User: How does this starting minibinder sit on its target, ribonuclease H from Aeromicrobium?

Target: MTLARTHTAVLELGGAIVVGTDGSCVTNPGPTGWAYVADDGTSACGGLLQGTNNIGELLAVENALRDFADRPLVIQADSSYTIGCSTTWAGGWARNGWRNSKKEIVANVEIVQAIYALMQARRDTGAPVFFQKVKAHLTDLTVWPLNVAADALAGQASARAARGDVTEVRTTGLLSGTNG

Starting binder: MIIKYKKKVKNLEPFDDPDIDMVIGPNEEDENGDLFLLYVKKEDGKYKIYKYNFKTKKSELLKEI

Backbone model:
Amino acid sequence: MTLARTHTAVLELGGAIVVGTDGSCVTNPGPTGWAYVADDGTSACGGLLQGTNNIGELLAVENALRDFADRPLVIQADSSYTIGCSTTWAGGWARNGWRNSKKEIVANVEIVQAIYALMQARRDTGAPVFFQKVKAHLTDLTVWPLNVAADALAGQASARAARGDVTEVRTTGLLSGTNG
Amino acid sequence: MIIKYKKKVKNLEPFDDPDIDMVIGPNEEDENGDLFLLYVKKEDGKYKIYKYNFKTKKSELLKEI
């Protein structure tokens, strides 16, 4: 009840930062990019010389959670895998030593564990995280502009990774300026 | 075979429902040790918060906004 009341208050007041997330691979596996774009103008991207689409998408979520650790978040993701890792499957995996039904360590476990830990820390601070699935059949830019932007940025990052450049780039959003 | 494929997808994940707007992460244990997941549906222009229980495979309406 208390948890549901907190989430209701965030929805009613519109206090969350909305963040689009995406990953990109030149080849899968291969040079990989990740990015997020937030509705306050903040963005980040980075790369791996060798990764997968799934790794890129997970890294985007991890970095969004890390960079907005004290804010309620709505994370928009195009990946059922990424949302499942962050929501539906995470608690069971944590309870069972991070093993799947075949008793094998879950894929990408280090990133998945980091995401879980970041989300656990938020329970004590009242900064919940909501995941919103980007509907693939809905390509209207007015509905998913943050994911369109994140996709572009992740693609730029994967192209740089293909040339050996995995430098992370963070752009701080414009804080409201007073212009009178 | 089609039935088998559909049953495999029956992972009981609420986010596969097209009416689900948001899922709240992660799933957690309740006081009985049952895993649950909170999710938000948009129905008839209203937001409804549901609690899905992974053991019983049923959802409970918690709140409307």

Expert: All structures and binding effects here are computed rather than measured. The binder's first strand pairs with a target strand, its Val23 hydrogen bonding to target Phe131 through their backbones. Binder Met22 and Ile24 rest against target Phe130, while the binder's loops and other strands meet the surrounding helices. Each variant is compared with the parent, the best design so far.

User: What does Gly25Lys+Glu28Leu do?

Expert: It is predicted to be strongly deleterious. In the parent, Gly25 grazes target Thr87, Met119 and Val129, and Glu28 forms a salt bridge with target Arg123. The variant has no reliable placement. Crowding by lysine or the missing charge could each be responsible.

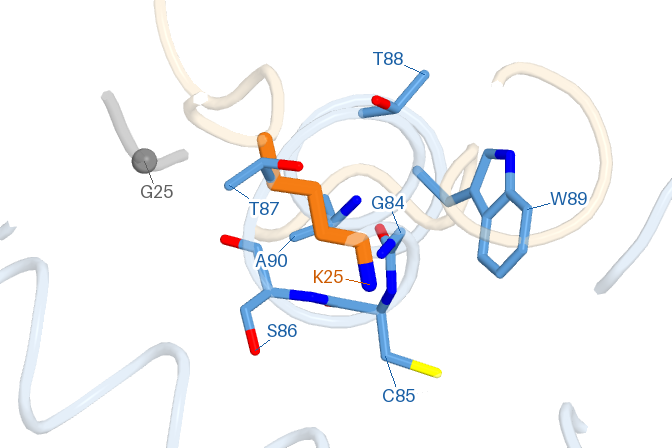
Gly25Lys overlaid on the parent's pose near target Ser86 and Thr87, with the old side chain gray, the new orange and target residues blue. Only one of the repeated predictions is pictured each time, with dashes for its possible hydrogen bonds; a bond that most other predictions lack is treated as absent in the text.

User: What about Phe15Gln?

Expert: This edit is predicted to boost binding, and the variant becomes the parent. The binder's loop phenylalanine lies against target Ser80 and Ile83. Glutamine keeps those contacts, reaches target Gly84 and hydrogen bonds to target Thr88. Its backbone and binder Asp16 also bond to target Ser80. An amide probably suits this hydroxyl-bearing helix better than an aromatic ring.

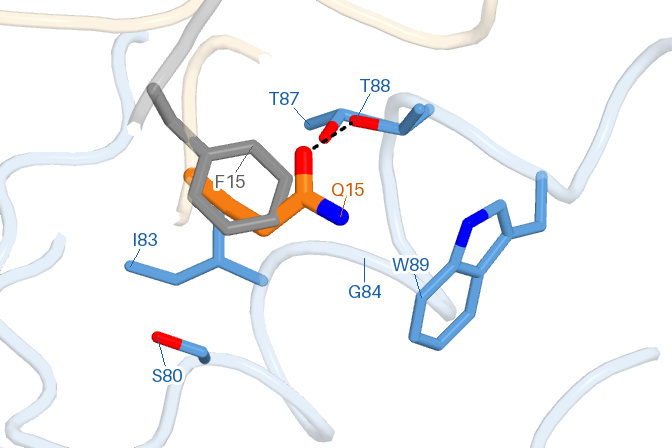
Phe15Gln beside target Ser80, Ile83, Gly84 and Thr88.

User: How does Ile24Phe fare?

Expert: It is much less likely to bind, by the model. The ring keeps isoleucine's contacts with target His7 and Phe130 and adds Leu11, but binder Val40 loses its hold on target Leu11 and Phe130. Extra bulk on the first strand may displace neighboring packing.

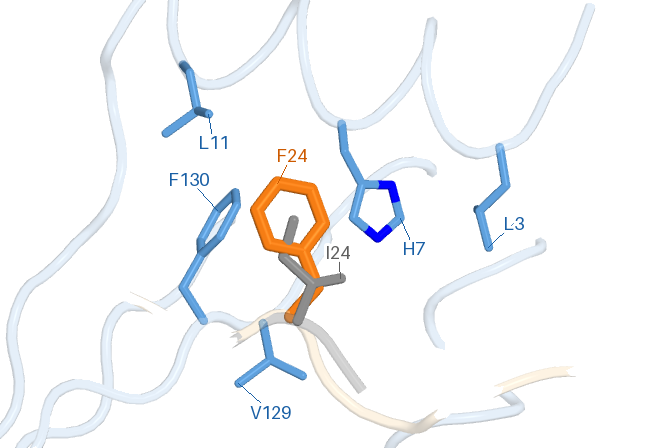
Ile24Phe among target His7, Leu11 and Phe130.

User: And Lys63Glu+Ile65Lys?

Expert: The pair is predicted to stabilize the complex and is carried forward. On the binder's last strand, Lys63 simply touches target Thr8, whereas glutamate hydrogen bonds to both His7 and Thr8. At the binder's terminus, Lys65 trades isoleucine's packing against target Thr8, Leu11 and Glu12 for a backbone bond to Thr8. Polar contacts may suit this helix, though neither edit can be credited alone.

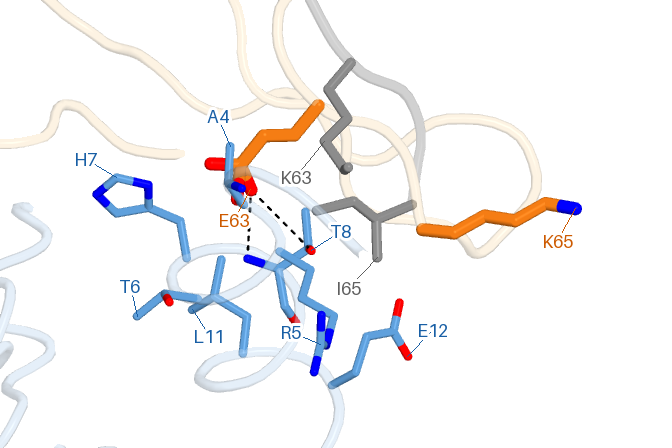
Lys63Glu+Ile65Lys beside target His7, Thr8, Leu11 and Glu12.

User: What happens with Pro26Glu?

Expert: A large loss is predicted. The binder's loop proline rests on target Tyr116 and Met119. Glutamate leaves Tyr116 and forms a salt bridge with target Arg123, while binder Glu28 loses its own. The bridge merely changes hands, apparently at the cost of proline's fit and rigidity.

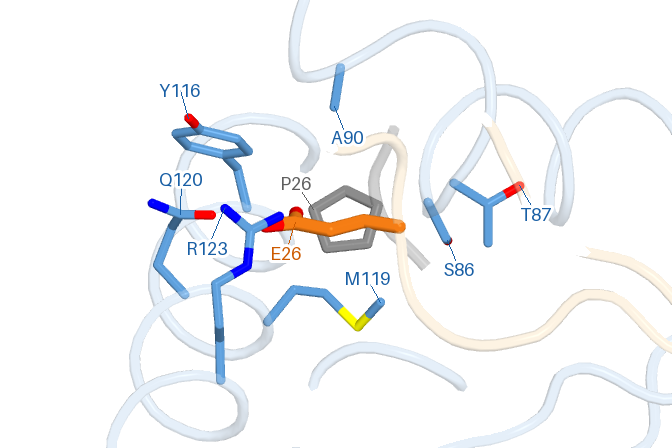
Pro26Glu near target Tyr116, Met119 and Arg123.

User: How about Asp16Tyr?

Expert: It is predicted to diminish binding. Aspartate in this binder loop hydrogen bonds to target Ser80, whereas tyrosine only brushes Ser80 and Trp89. The ring seems to offer little in exchange for that bond.

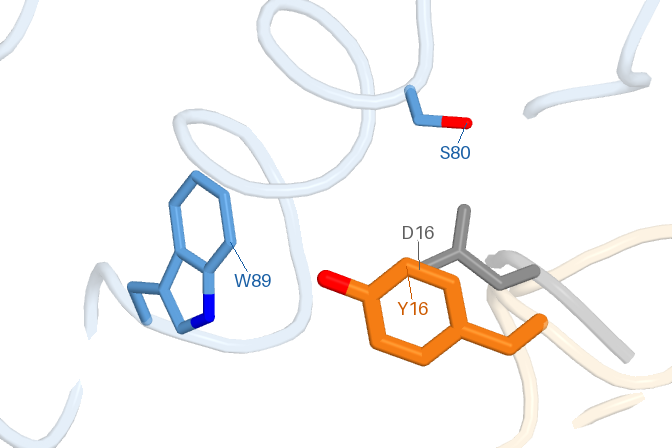
Asp16Tyr beside target Ser80 and Trp89.

User: What does Val23Phe do?

Expert: It is predicted to be deleterious. Phenylalanine retains valine's backbone bond to target Phe131 and contact with Thr87, and also reaches Ile83. However, binder Gln15 loses its packing against target Ile83 and Gly84, suggesting that the two side chains compete for space.

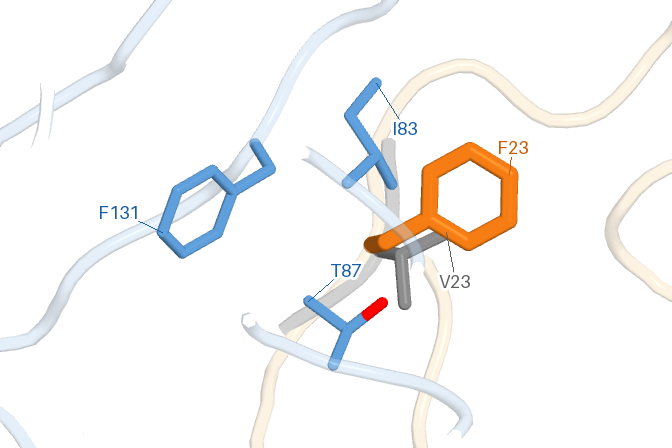
Val23Phe among target Ile83, Thr87 and Phe131.

User: And Gly33Glu+Glu63Phe?

Expert: Together they are predicted to destabilize the complex greatly. The parent's Gly33, on the third strand, bonds through its backbone to target Arg95, and its Glu63 bonds to target His7 and Thr8. Neither replacement holds a lasting contact, and the binder shifts. Either set of lost bonds could matter.

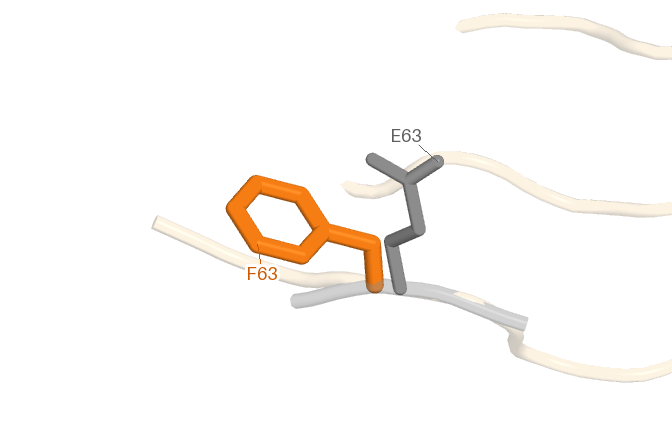
Glu63Phe with the parent overlaid on the new pose and no target residue close enough to draw.

User: How does Val23Asn+Lys46Gln compare?

Expert: By the model, it is far less likely to bind, and no dependable pose emerges. Binder Val23 sits against target Thr87, while binder Lys46, on the fourth strand, has no consistent partner. That makes the polar asparagine the likelier cause, though the pair cannot establish it.

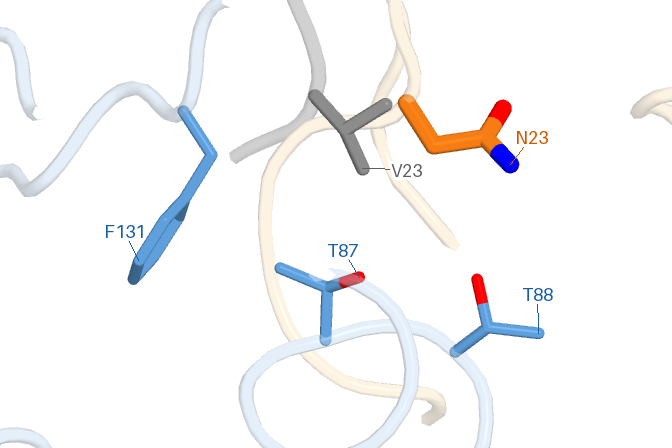
Val23Asn overlaid on the parent's pose near target Thr87, Thr88 and Phe131.

User: What about Asp17Met?

Expert: It gives a predicted loss. Neither side chain at this loop position steadily touches the target. Elsewhere, hydrogen bonds from binder Gly25 to target Val129 and from binder Glu63 to target His7 disappear, but the contacts do not explain why.

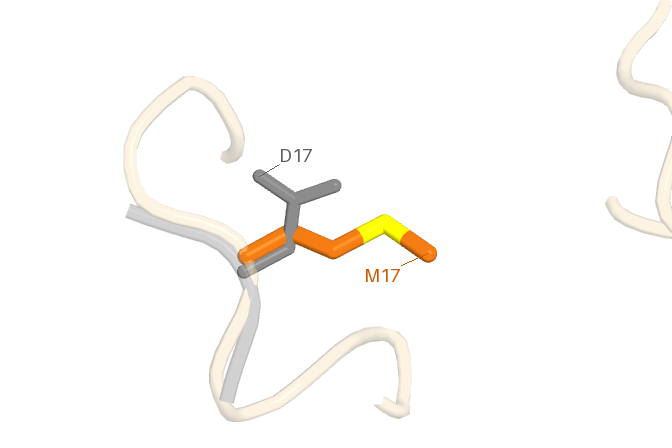
Asp17Met, with no target residue close enough to draw.

User: What happens with Gln15Glu?

Expert: This is predicted to destabilize the complex. Binder Gln15 lies along target Ser80, Ile83 and Gly84 and hydrogen bonds to Thr88, while glutamate only skims Thr88. Their shapes are similar, so the added charge or missing amide donor is probably responsible.

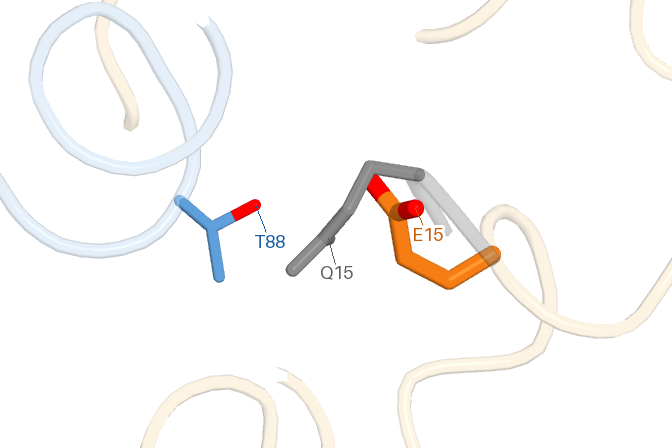
Gln15Glu near target Thr88, with the parent overlaid on the new pose.

User: How does Gly25Ala+Glu28Asn fare?

Expert: It is predicted to diminish binding sharply. The parent's Gly25 pairs with the backbone of target Val129, and its second-strand Glu28 bridges to target Arg123. The variant cannot be placed confidently, leaving both the added methyl and the removed charge as possible causes.

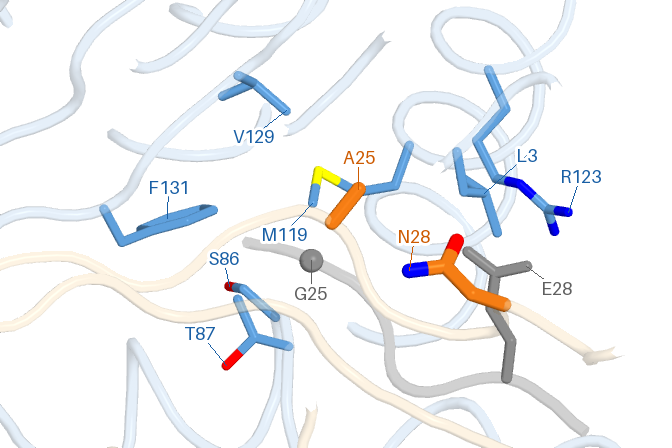
Gly25Ala+Glu28Asn near target Met119, Arg123 and Val129.

User: And Gly25Ala+Phe54Tyr?

Expert: The predicted loss is large, again without a trustworthy pose. Binder Phe54, in a loop, touches target Thr88 in the parent, so its new hydroxyl may contribute. But Glu28 is intact here, which points toward binder Gly25 having no room for a side chain, although no variant isolates that edit.

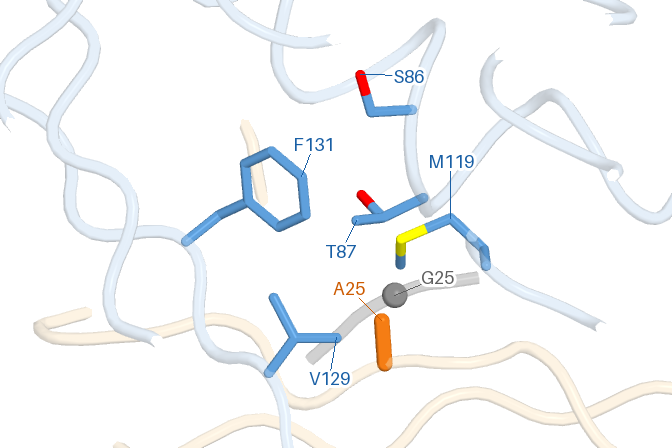
Gly25Ala among target Thr87, Met119, Val129 and Phe131.

User: What does Asp17Thr+Gly45Asp do?

Expert: The model makes it less likely to bind. Neither loop position engages the target consistently, before or after. As with Asp17Met, binder Gly25 and Glu63 lose bonds to target Val129 and His7, respectively. The effect may be indirect, and its cause is unclear.

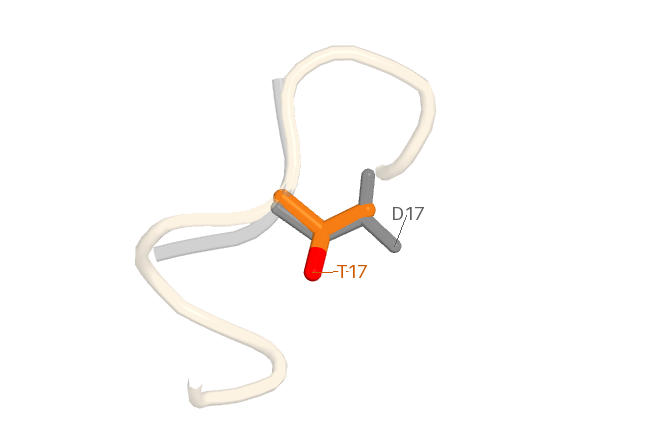
Asp17Thr, with no target residue near enough to show.

User: How about Val23Ser?

Expert: It is predicted to be highly deleterious. Binder Val23 packs against target Thr87 and pairs with Phe131, but serine yields no convincing pose. With phenylalanine also disfavored, this position seems to need a compact hydrophobic side chain.

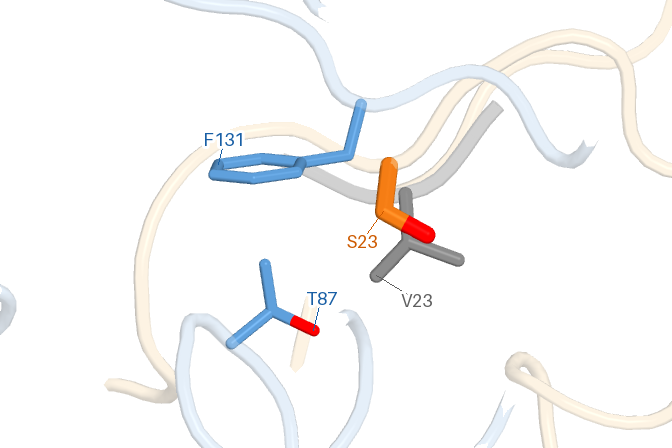
Val23Ser beside target Thr87 and Phe131.

User: What happens with Pro26Arg?

Expert: It is predicted to destabilize the complex severely. Proline nestles against target Tyr116 and Met119, while the arginine variant has no reliable placement. Since both charges fare poorly here, proline's nonpolar ring and constrained backbone probably matter.

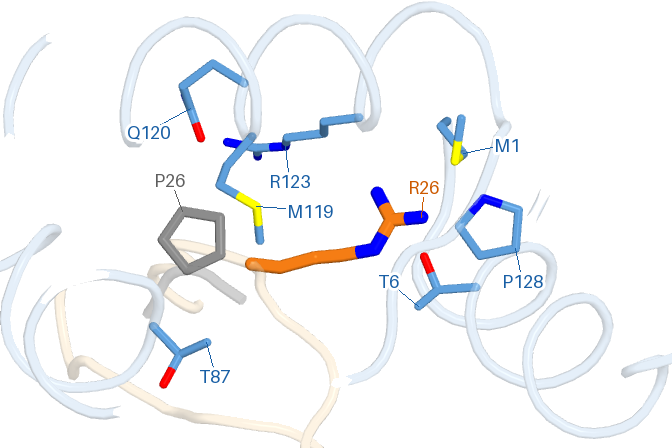
Pro26Arg near target Met119, Gln120 and Arg123.

User: Which design is best overall?

Expert: The one carrying Phe15Gln+Lys63Glu+Ile65Lys. It shows a large predicted gain over the start, with a confidently modelled interface.

Final binder: MIIKYKKKVKNLEPQDDPDIDMVIGPNEEDENGDLFLLYVKKEDGKYKIYKYNFKTKKSELLEEK

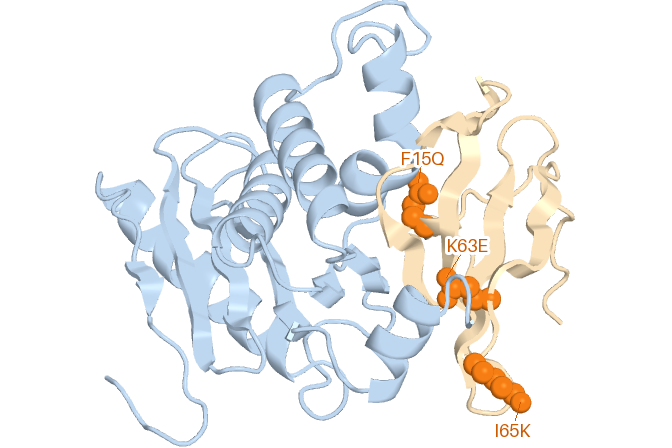
The final complex, with the target pale blue, the binder pale orange and the side chains changed by Phe15Gln+Lys63Glu+Ile65Lys as orange spheres.

User: What does this target want from a binder?

Expert: The predictions favor a closely fitted strand that pairs with target Val129 and Phe131. On the binder, that means compact hydrophobic Val23 and Ile24, probably glycine at 25, and proline just beyond at 26.

Around this core, they favor polar binder residues: neutral Gln15 for target Thr88, Asp16 for target Ser80, and Glu63 together with Lys65 for target His7 and Thr8. Binder Glu28 and Glu29 form modelled salt bridges with target Arg123 and Arg95, though their separate value is untested.

On the binder, the predictions argue against aromatic bulk at 16, 23 or 24, polar side chains at 23, negative charge at 15 and either charge at 26. They also favor keeping its Asp17, despite the lack of a steady target contact.